# Designing a nanobody against an LSM domain protein

The target is an LSM domain-containing protein from Hexamita inflata, or possibly one domain of it: MPSNHDYLRNPQLQTYKNRECKIQLTNDLIVTGTISDYDTFMNVTVTNCTDSEGNTFQSAVIRGNSIVSIW

The starting binder is a 125-residue nanobody: EVQLVESGGGLVQPGGSLRLSCAASGFTTSIYIMAWFRQAPGKEREGVSGIITGEGDTYYADSVKGRFTISSDNAKNTVYLQMNSLRPEDTAVYYCARVLIFTSPVIRPSWASYWGKGTLVTVSS

The site of interest on the target is built largely from strands, which supply Leu25, Asp51, Asn55, Phe57 and the stretch from Ser59 to Ile62. Loops add Asn27, Glu53, Gln58 and Arg63, while Asn65 and Ser66 lie in a helix. Residues are numbered sequentially along each chain, without an antibody numbering scheme.

All the structures and binding changes here are computed predictions, with no measurement behind them. Each design is made from the best one so far, called the reference, and compared with it. The first reference is the starting nanobody, which cannot be placed on the target with confidence.

1. What does tryptophan in place of Tyr32, in the binder's CDR1 loop, do? Predicted affinity decreases. The mutation keeps an aromatic side chain and enlarges it, but neither version has a reliable pose, so no contact can explain the loss.

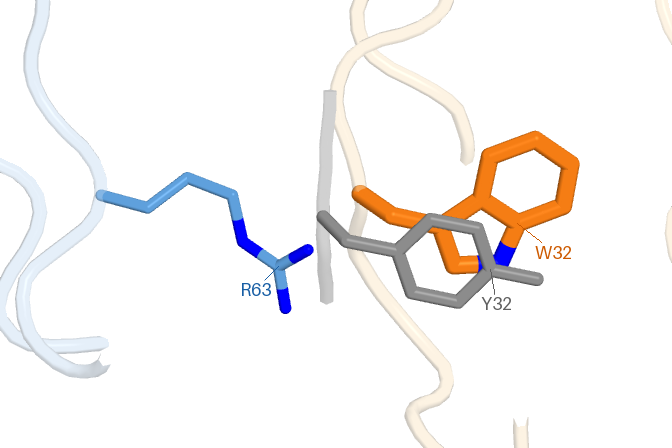
Tryptophan in place of Tyr32 near target Arg63, with the old side chain gray, the new one orange and target residues blue. These views use one predicted model apiece and draw its polar contacts as dashes; the text goes by what most predictions agree on, which may be fewer bonds.

2. How does serine in place of Leu100, in CDR3, fare? The design is inferior by the score. A small polar side chain offers less nonpolar surface to bury than leucine, though with the pose still unsettled this is only a possible reason.

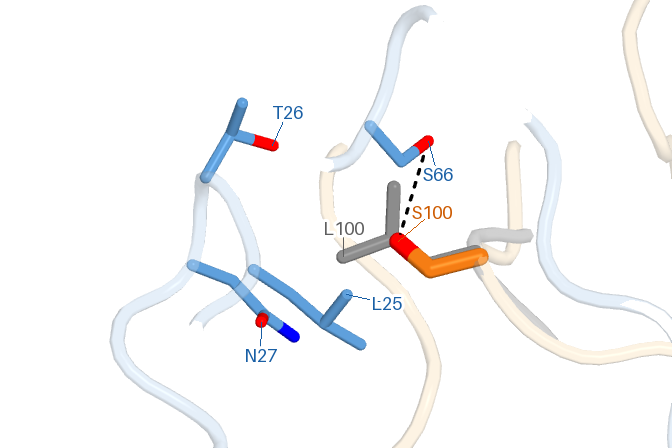
Serine in place of Leu100, with target Leu25, Thr26, Asn27 and Ser66.

3. What about valine in place of Ile31 in CDR1, together with arginine in place of Ile101, glycine in place of Thr103 and asparagine in place of Trp111 in CDR3? The modelled interaction gets weaker. CDR3 gives up large hydrophobic groups and gains charge and flexibility, but no dependable pose emerges, and the mutations cannot be judged separately.

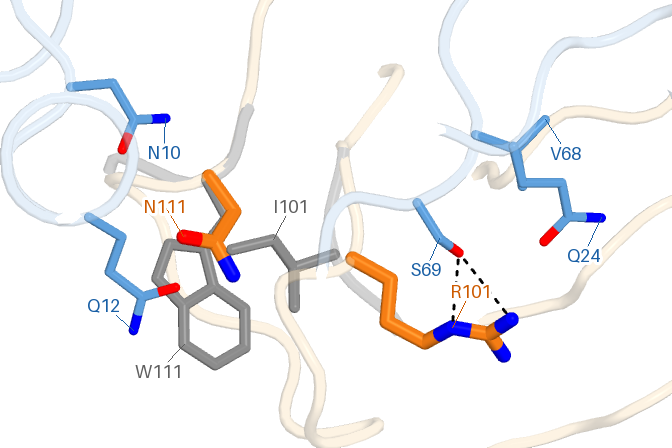
Arginine in place of Ile101 and asparagine in place of Trp111, with the old binder laid onto the new pose beside target Asn10, Gln12, Gln24, Val68 and Ser69.

4. What if valine in place of Ile31 comes instead with threonine in place of Ile52 and aspartate in place of Glu55, both in CDR2, and phenylalanine in place of Leu100? This combination is expected to reduce affinity. It alters all three binding loops and leaves the placement uncertain, so the loss cannot be assigned to any one of them.

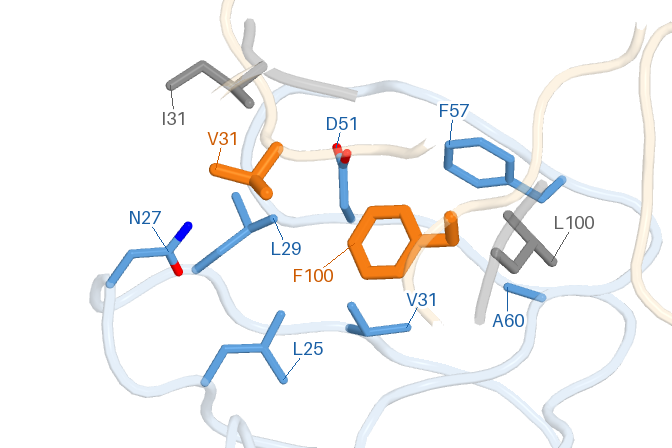
Phenylalanine in place of Leu100 and valine in place of Ile31, with the old binder laid onto the new pose near target residues including Leu25, Leu29 and Phe57.

5. Does tyrosine in place of Ile33, in CDR1, make a difference? Predicted affinity goes down. A branched aliphatic side chain becomes a larger ring with a hydroxyl, and neither version has trustworthy contacts to show why that matters.

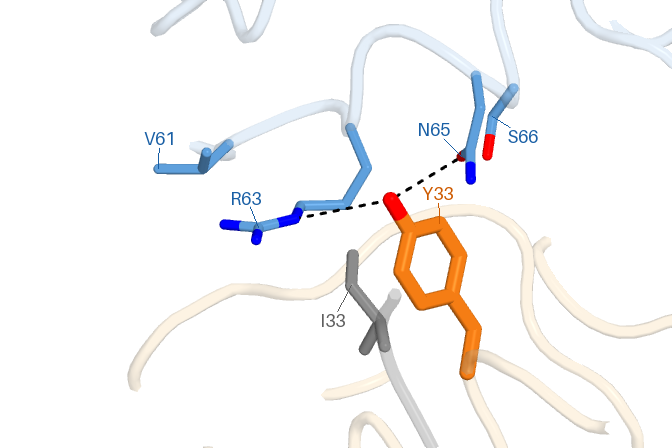
Tyrosine in place of Ile33, with target Val61, Arg63, Asn65 and Ser66.

6. What comes of asparagine in place of the binder's Glu55? By the score, it is inferior to the starting nanobody, which is still the reference. The mutation shortens a CDR2 side chain and removes its negative charge, but the pose remains too uncertain to identify a partner for that charge.

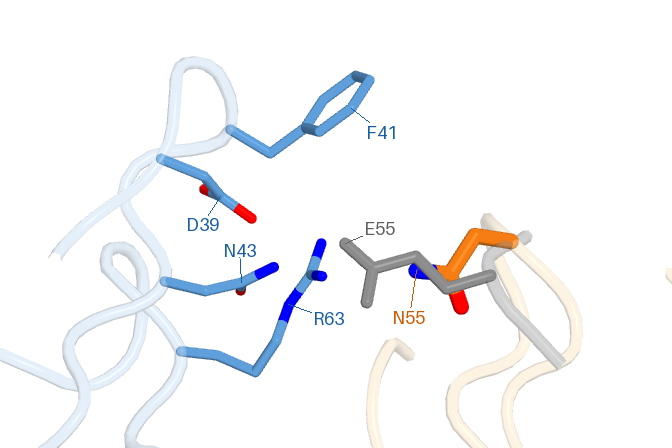
Asparagine in place of Glu55, with target Asp39, Phe41, Asn43 and Arg63.

7. What happens with leucine in place of Ile31? Predicted affinity increases, and this design becomes the reference. The nanobody now takes a well-defined position, with the backbone of Leu31 hydrogen bonding to target Asn65. Leucine has the same atoms as isoleucine but branches one carbon farther from the main chain. Since the contact uses the backbone, a reasonable inference is that the mutation helps CDR1 adopt a suitable shape.

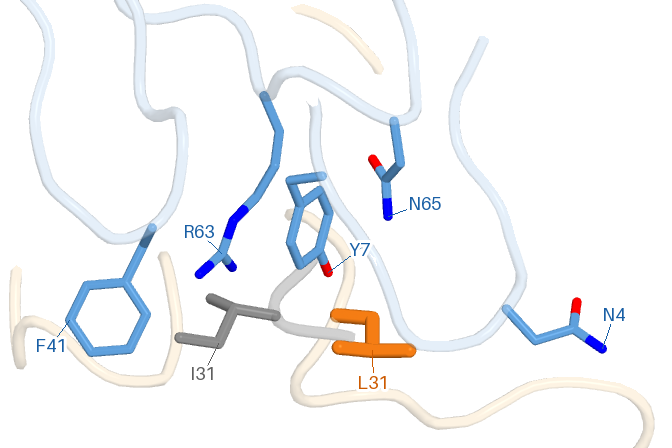
Leucine in place of Ile31, with target Asn4, Tyr7, Phe41, Arg63 and Asn65.

8. How does the binder respond to glutamine in place of Tyr32? The modelled interaction gets much weaker. In the reference, the tyrosine rests against target Asn65; with glutamine, the nanobody can no longer be placed reliably. Glutamine can hydrogen bond but lacks a broad, rigid ring. Tryptophan also lost ground in the starting nanobody, which suggests that tyrosine's particular shape matters.

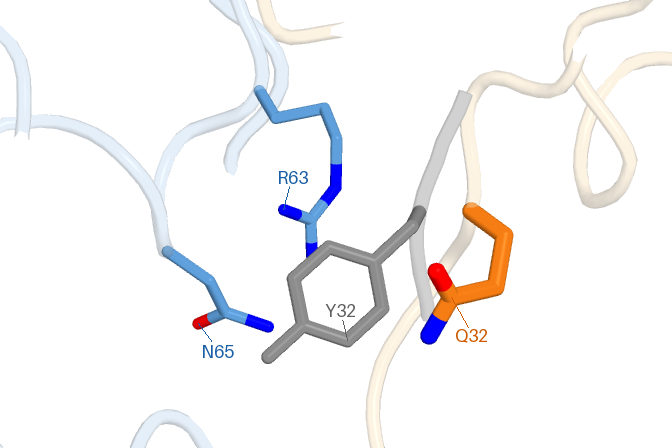
Glutamine in place of Tyr32, with target Arg63 and Asn65.

9. What is the effect of serine in place of Leu31, alanine in place of Tyr32, glycine in place of Ile52 and alanine in place of Ser110? Predicted affinity decreases sharply, and the defined pose is lost. In the reference, Leu31 and Tyr32 meet target Asn65, Ile52 lies against target Val61, and Ser110 in CDR3 hydrogen bonds to target Glu53. Shrinking them all probably removes support across the interface, although the share of each is unknown.

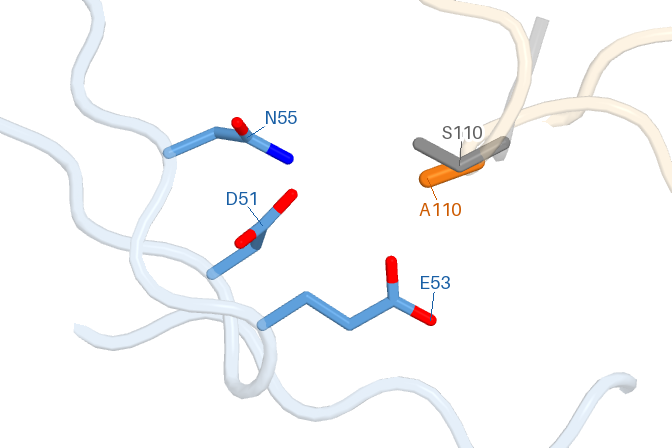
Alanine in place of Ser110, with target Asp51, Glu53 and Asn55.

10. And glycine in place of Arg108, in CDR3? This design is far inferior by the score. The arginine leans on target Asn55, whereas the glycine version has no settled placement. Losing the side chain removes that contact and frees the backbone, and either could unsettle the loop.

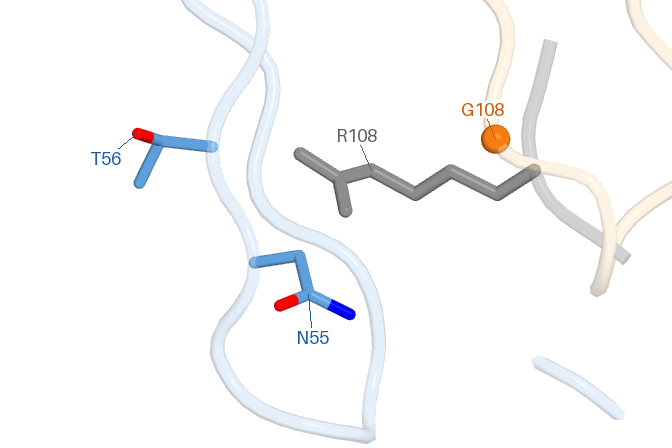
Glycine in place of Arg108, with target Asn55 and Thr56.

11. Where does tyrosine in place of Leu100 lead? It is expected to reduce affinity greatly. Leucine nestles among target Leu25, Asn27 and Ser66, and with tyrosine the pose becomes unreliable. Taken with the earlier serine result, this suggests a spot suited to a medium-sized aliphatic group, with serine too small or polar and a ring too bulky.

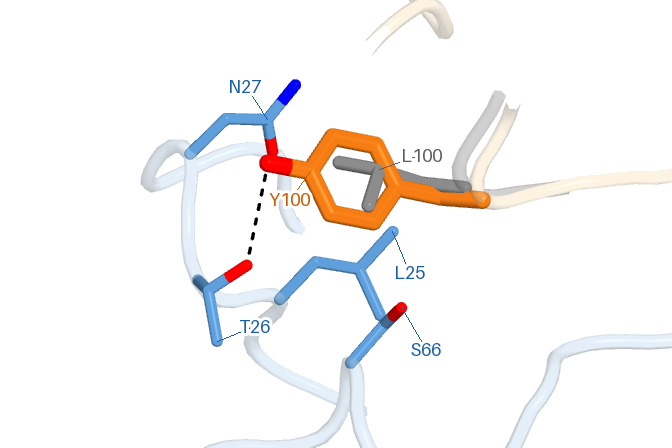
Tyrosine in place of Leu100, with target Leu25, Thr26, Asn27 and Ser66.

12. What does serine in place of Thr103 bring? The modelled interaction gets stronger, and the mutation joins Leu31 in the reference. Both residues hydrogen bond to the backbone of target Ser59 and touch Ala60, so the local contacts do not explain the gain. Farther along CDR3, Arg108 acquires a hydrogen bond to target Asn55. Dropping threonine's methyl group while keeping the hydroxyl may let the loop settle differently.

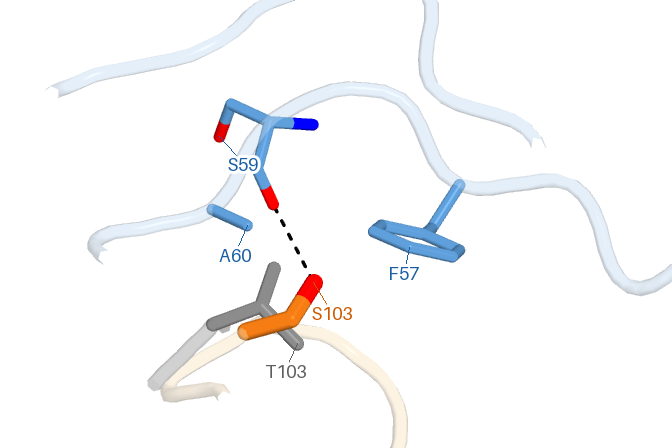
Serine in place of Thr103, with target Phe57, Ser59 and Ala60.

13. How does glycine in place of Val99, near the start of CDR3, turn out? Predicted affinity falls steeply. Valine has no lasting contact with the target, yet without it the pose is no longer dependable. Its role may be indirect, perhaps bracing the loop in this version of the binder.

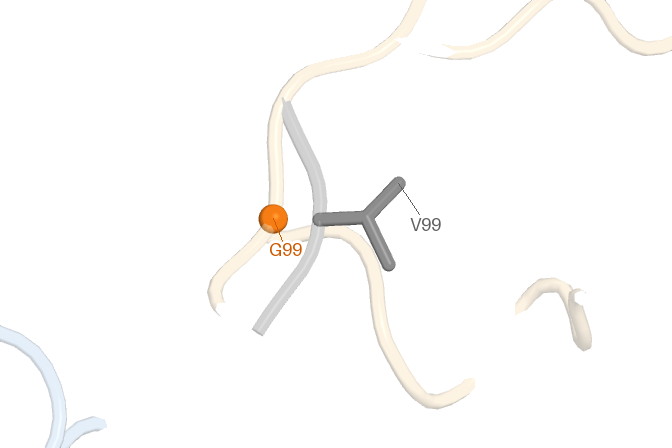
Glycine in place of Val99, with the variant laid onto the earlier design's pose and no target residue close enough to draw.

14. What follows from tyrosine in place of Phe102, in CDR3? The result is inferior by the score. Both residues make a backbone-to-backbone hydrogen bond with target Val61, and tyrosine also presses against that valine. The added contact does not account for the loss, though the new hydroxyl could be costly to hold near a nonpolar surface.

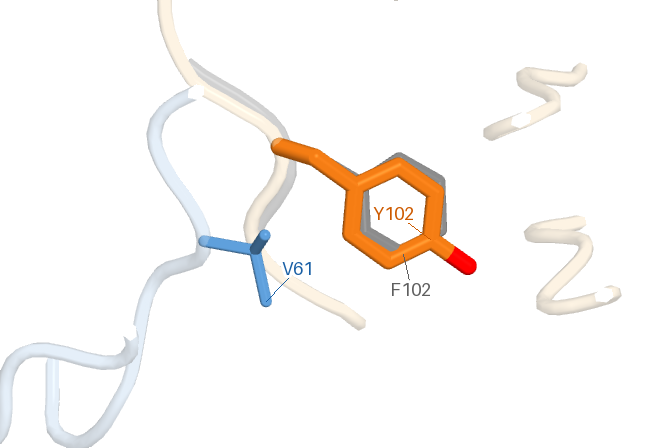
Tyrosine in place of Phe102, with target Val61.

15. What happens when the binder carries lysine in place of Ser110? The modelled interaction weakens. Serine's hydrogen bond to target Glu53 gives way to a salt bridge and close contact with the same residue. Pairing charges has a price, since both groups shed water and the long lysine loses freedom, and that may be why the compact hydroxyl is preferred here.

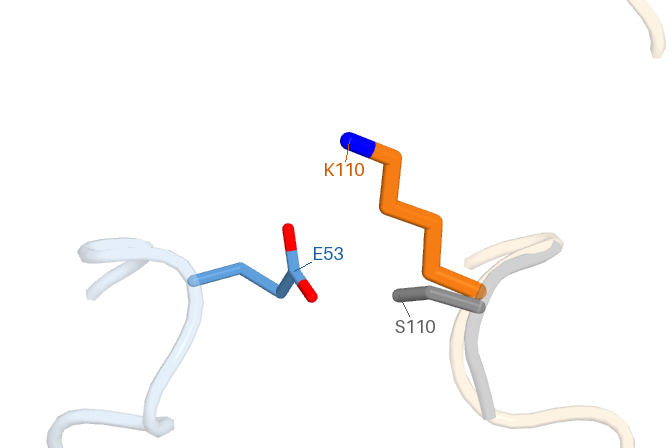
Lysine in place of Ser110, with target Glu53.

16. What about glutamate in place of Pro105, in the middle of CDR3? This mutation is expected to enhance affinity, and it is carried forward. Proline makes no persistent contact, whereas glutamate lies along target Phe57 and Gln58 and hydrogen bonds to the backbone of Gln58 and Ser59. Its methylene groups can cover surface, and a carboxylate is a good partner for backbone NH groups. These gains appear to outweigh the loss of Ser103's contact with target Ala60 and Arg108's hydrogen bond to target Asn55.

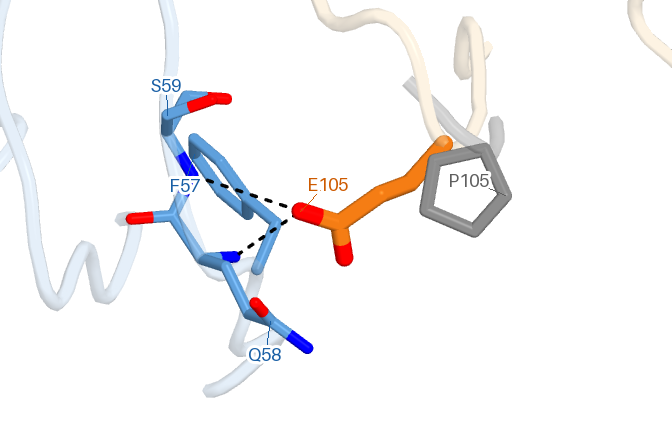
Glutamate in place of Pro105, with target Phe57, Gln58 and Ser59.

17. How does tyrosine in place of Leu31 compare? Predicted affinity is essentially unchanged, so the reference keeps leucine. The backbone at this position still hydrogen bonds to target Asn65 and now reaches Arg63 too, with no evident benefit. Contacts made through the main chain may explain why such different side chains serve about equally well.

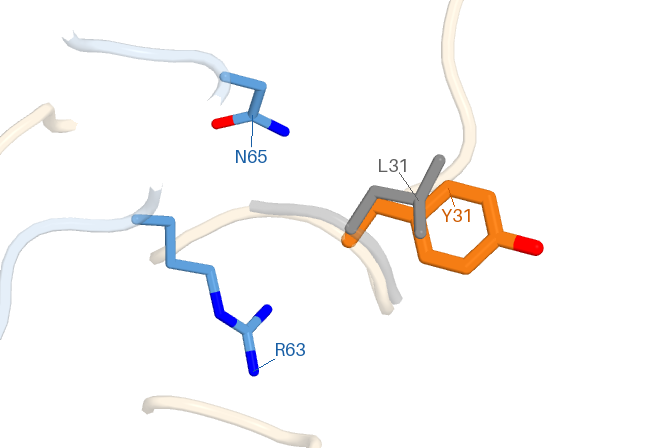
Tyrosine in place of Leu31, with target Arg63 and Asn65.

18. What results from phenylalanine in place of Leu31, along with threonine in place of Arg98, glycine in place of Val99 and aspartate in place of Ser113 at the ends of CDR3? The design is superior by the score and becomes the reference. The old CDR3 residues had no stable target contact, and their replacements gather around target Arg63: Asp113 forms a salt bridge, the Gly99 backbone makes a hydrogen bond and Thr98 just grazes it. Removing a positive charge and adding a negative one plausibly suits that arginine.

CDR1 rearranges as well. Phe31 has no consistent contact and Tyr32 leaves target Asn65, which now hydrogen bonds to the binder's Thr29 and Ser30. Ser30 trades its backbone hydrogen bond to target Arg63 for a packing contact, while in CDR3 Ile101 loses touch with target Val31. No single mutation can take the credit, but glycine at 99, so costly when tried alone, is evidently tolerated in this setting.

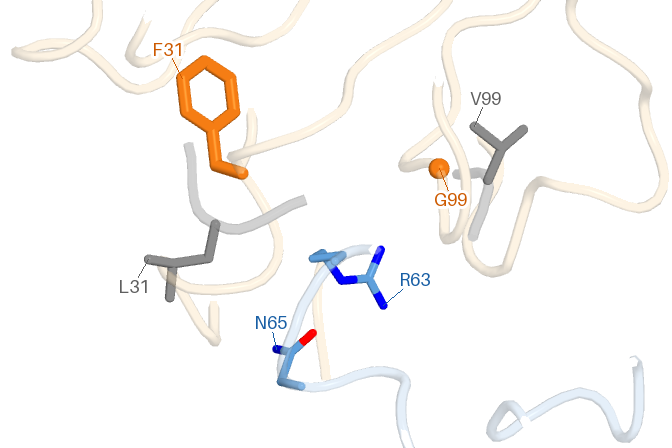
Phenylalanine in place of Leu31 and glycine in place of Val99, with target Arg63 and Asn65.

That last design is the best overall: EVQLVESGGGLVQPGGSLRLSCAASGFTTSFYIMAWFRQAPGKEREGVSGIITGEGDTYYADSVKGRFTISSDNAKNTVYLQMNSLRPEDTAVYYCATGLIFSSEVIRPSWADYWGKGTLVTVSS

It differs from the starting nanobody by Phe31, Thr98, Gly99, Ser103, Glu105 and Asp113. It is far superior to the start by the score, and its interface is predicted with confidence.

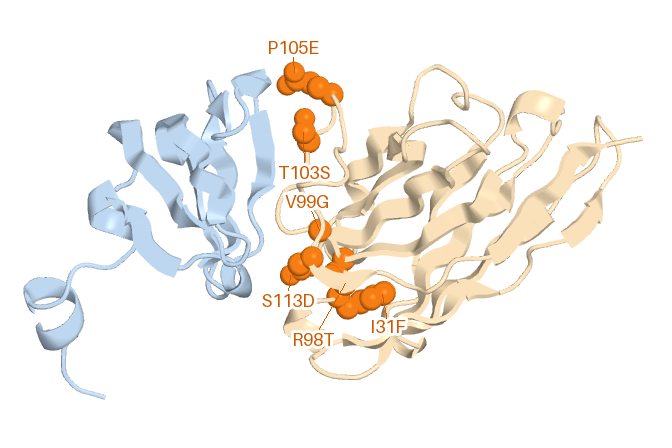
The final complex, with the target pale blue, the binder pale orange and the side chains that differ from the start as orange spheres.

The predictions favor a binder whose CDR3 runs along the target from Ser59 to Arg63, with binder positions 100 and 102 pairing backbone to backbone with target Arg63 and Val61. Among the side chains tried, they prefer leucine at 100, which joins Ile101 against target Leu25, and phenylalanine at 102. Polar residues extend the interface: a small serine at 103 and glutamate at 105 engage the target backbone around Ser59, arginine at 108 meets target Asn55, and serine at 110 meets target Glu53. The binder's Trp111 hydrogen bonds to target Asp51 and covers Phe57, though it is never tested alone.

Around target Arg63, the favored arrangement has an acidic residue at binder position 113, taken as a set with Thr98, Gly99 and Phe31. The binder's Tyr32, Ile33 and Ile52 supply aromatic and aliphatic surface over target Val61, while the small polar Thr29 and Ser30 meet target Asn65. At binder position 31, leucine is preferred to isoleucine, and tyrosine does about as well as leucine.

The predictions argue against tryptophan or glutamine at 32, tyrosine at 33 or 102, asparagine at 55, serine or tyrosine at 100, lysine at 110, glycine at 108, and glycine at 99 on its own. They also caution against judging a mutation by its contacts alone, since an extra contact can accompany lower predicted affinity, and a residue with no steady contact can still be needed to hold the pose.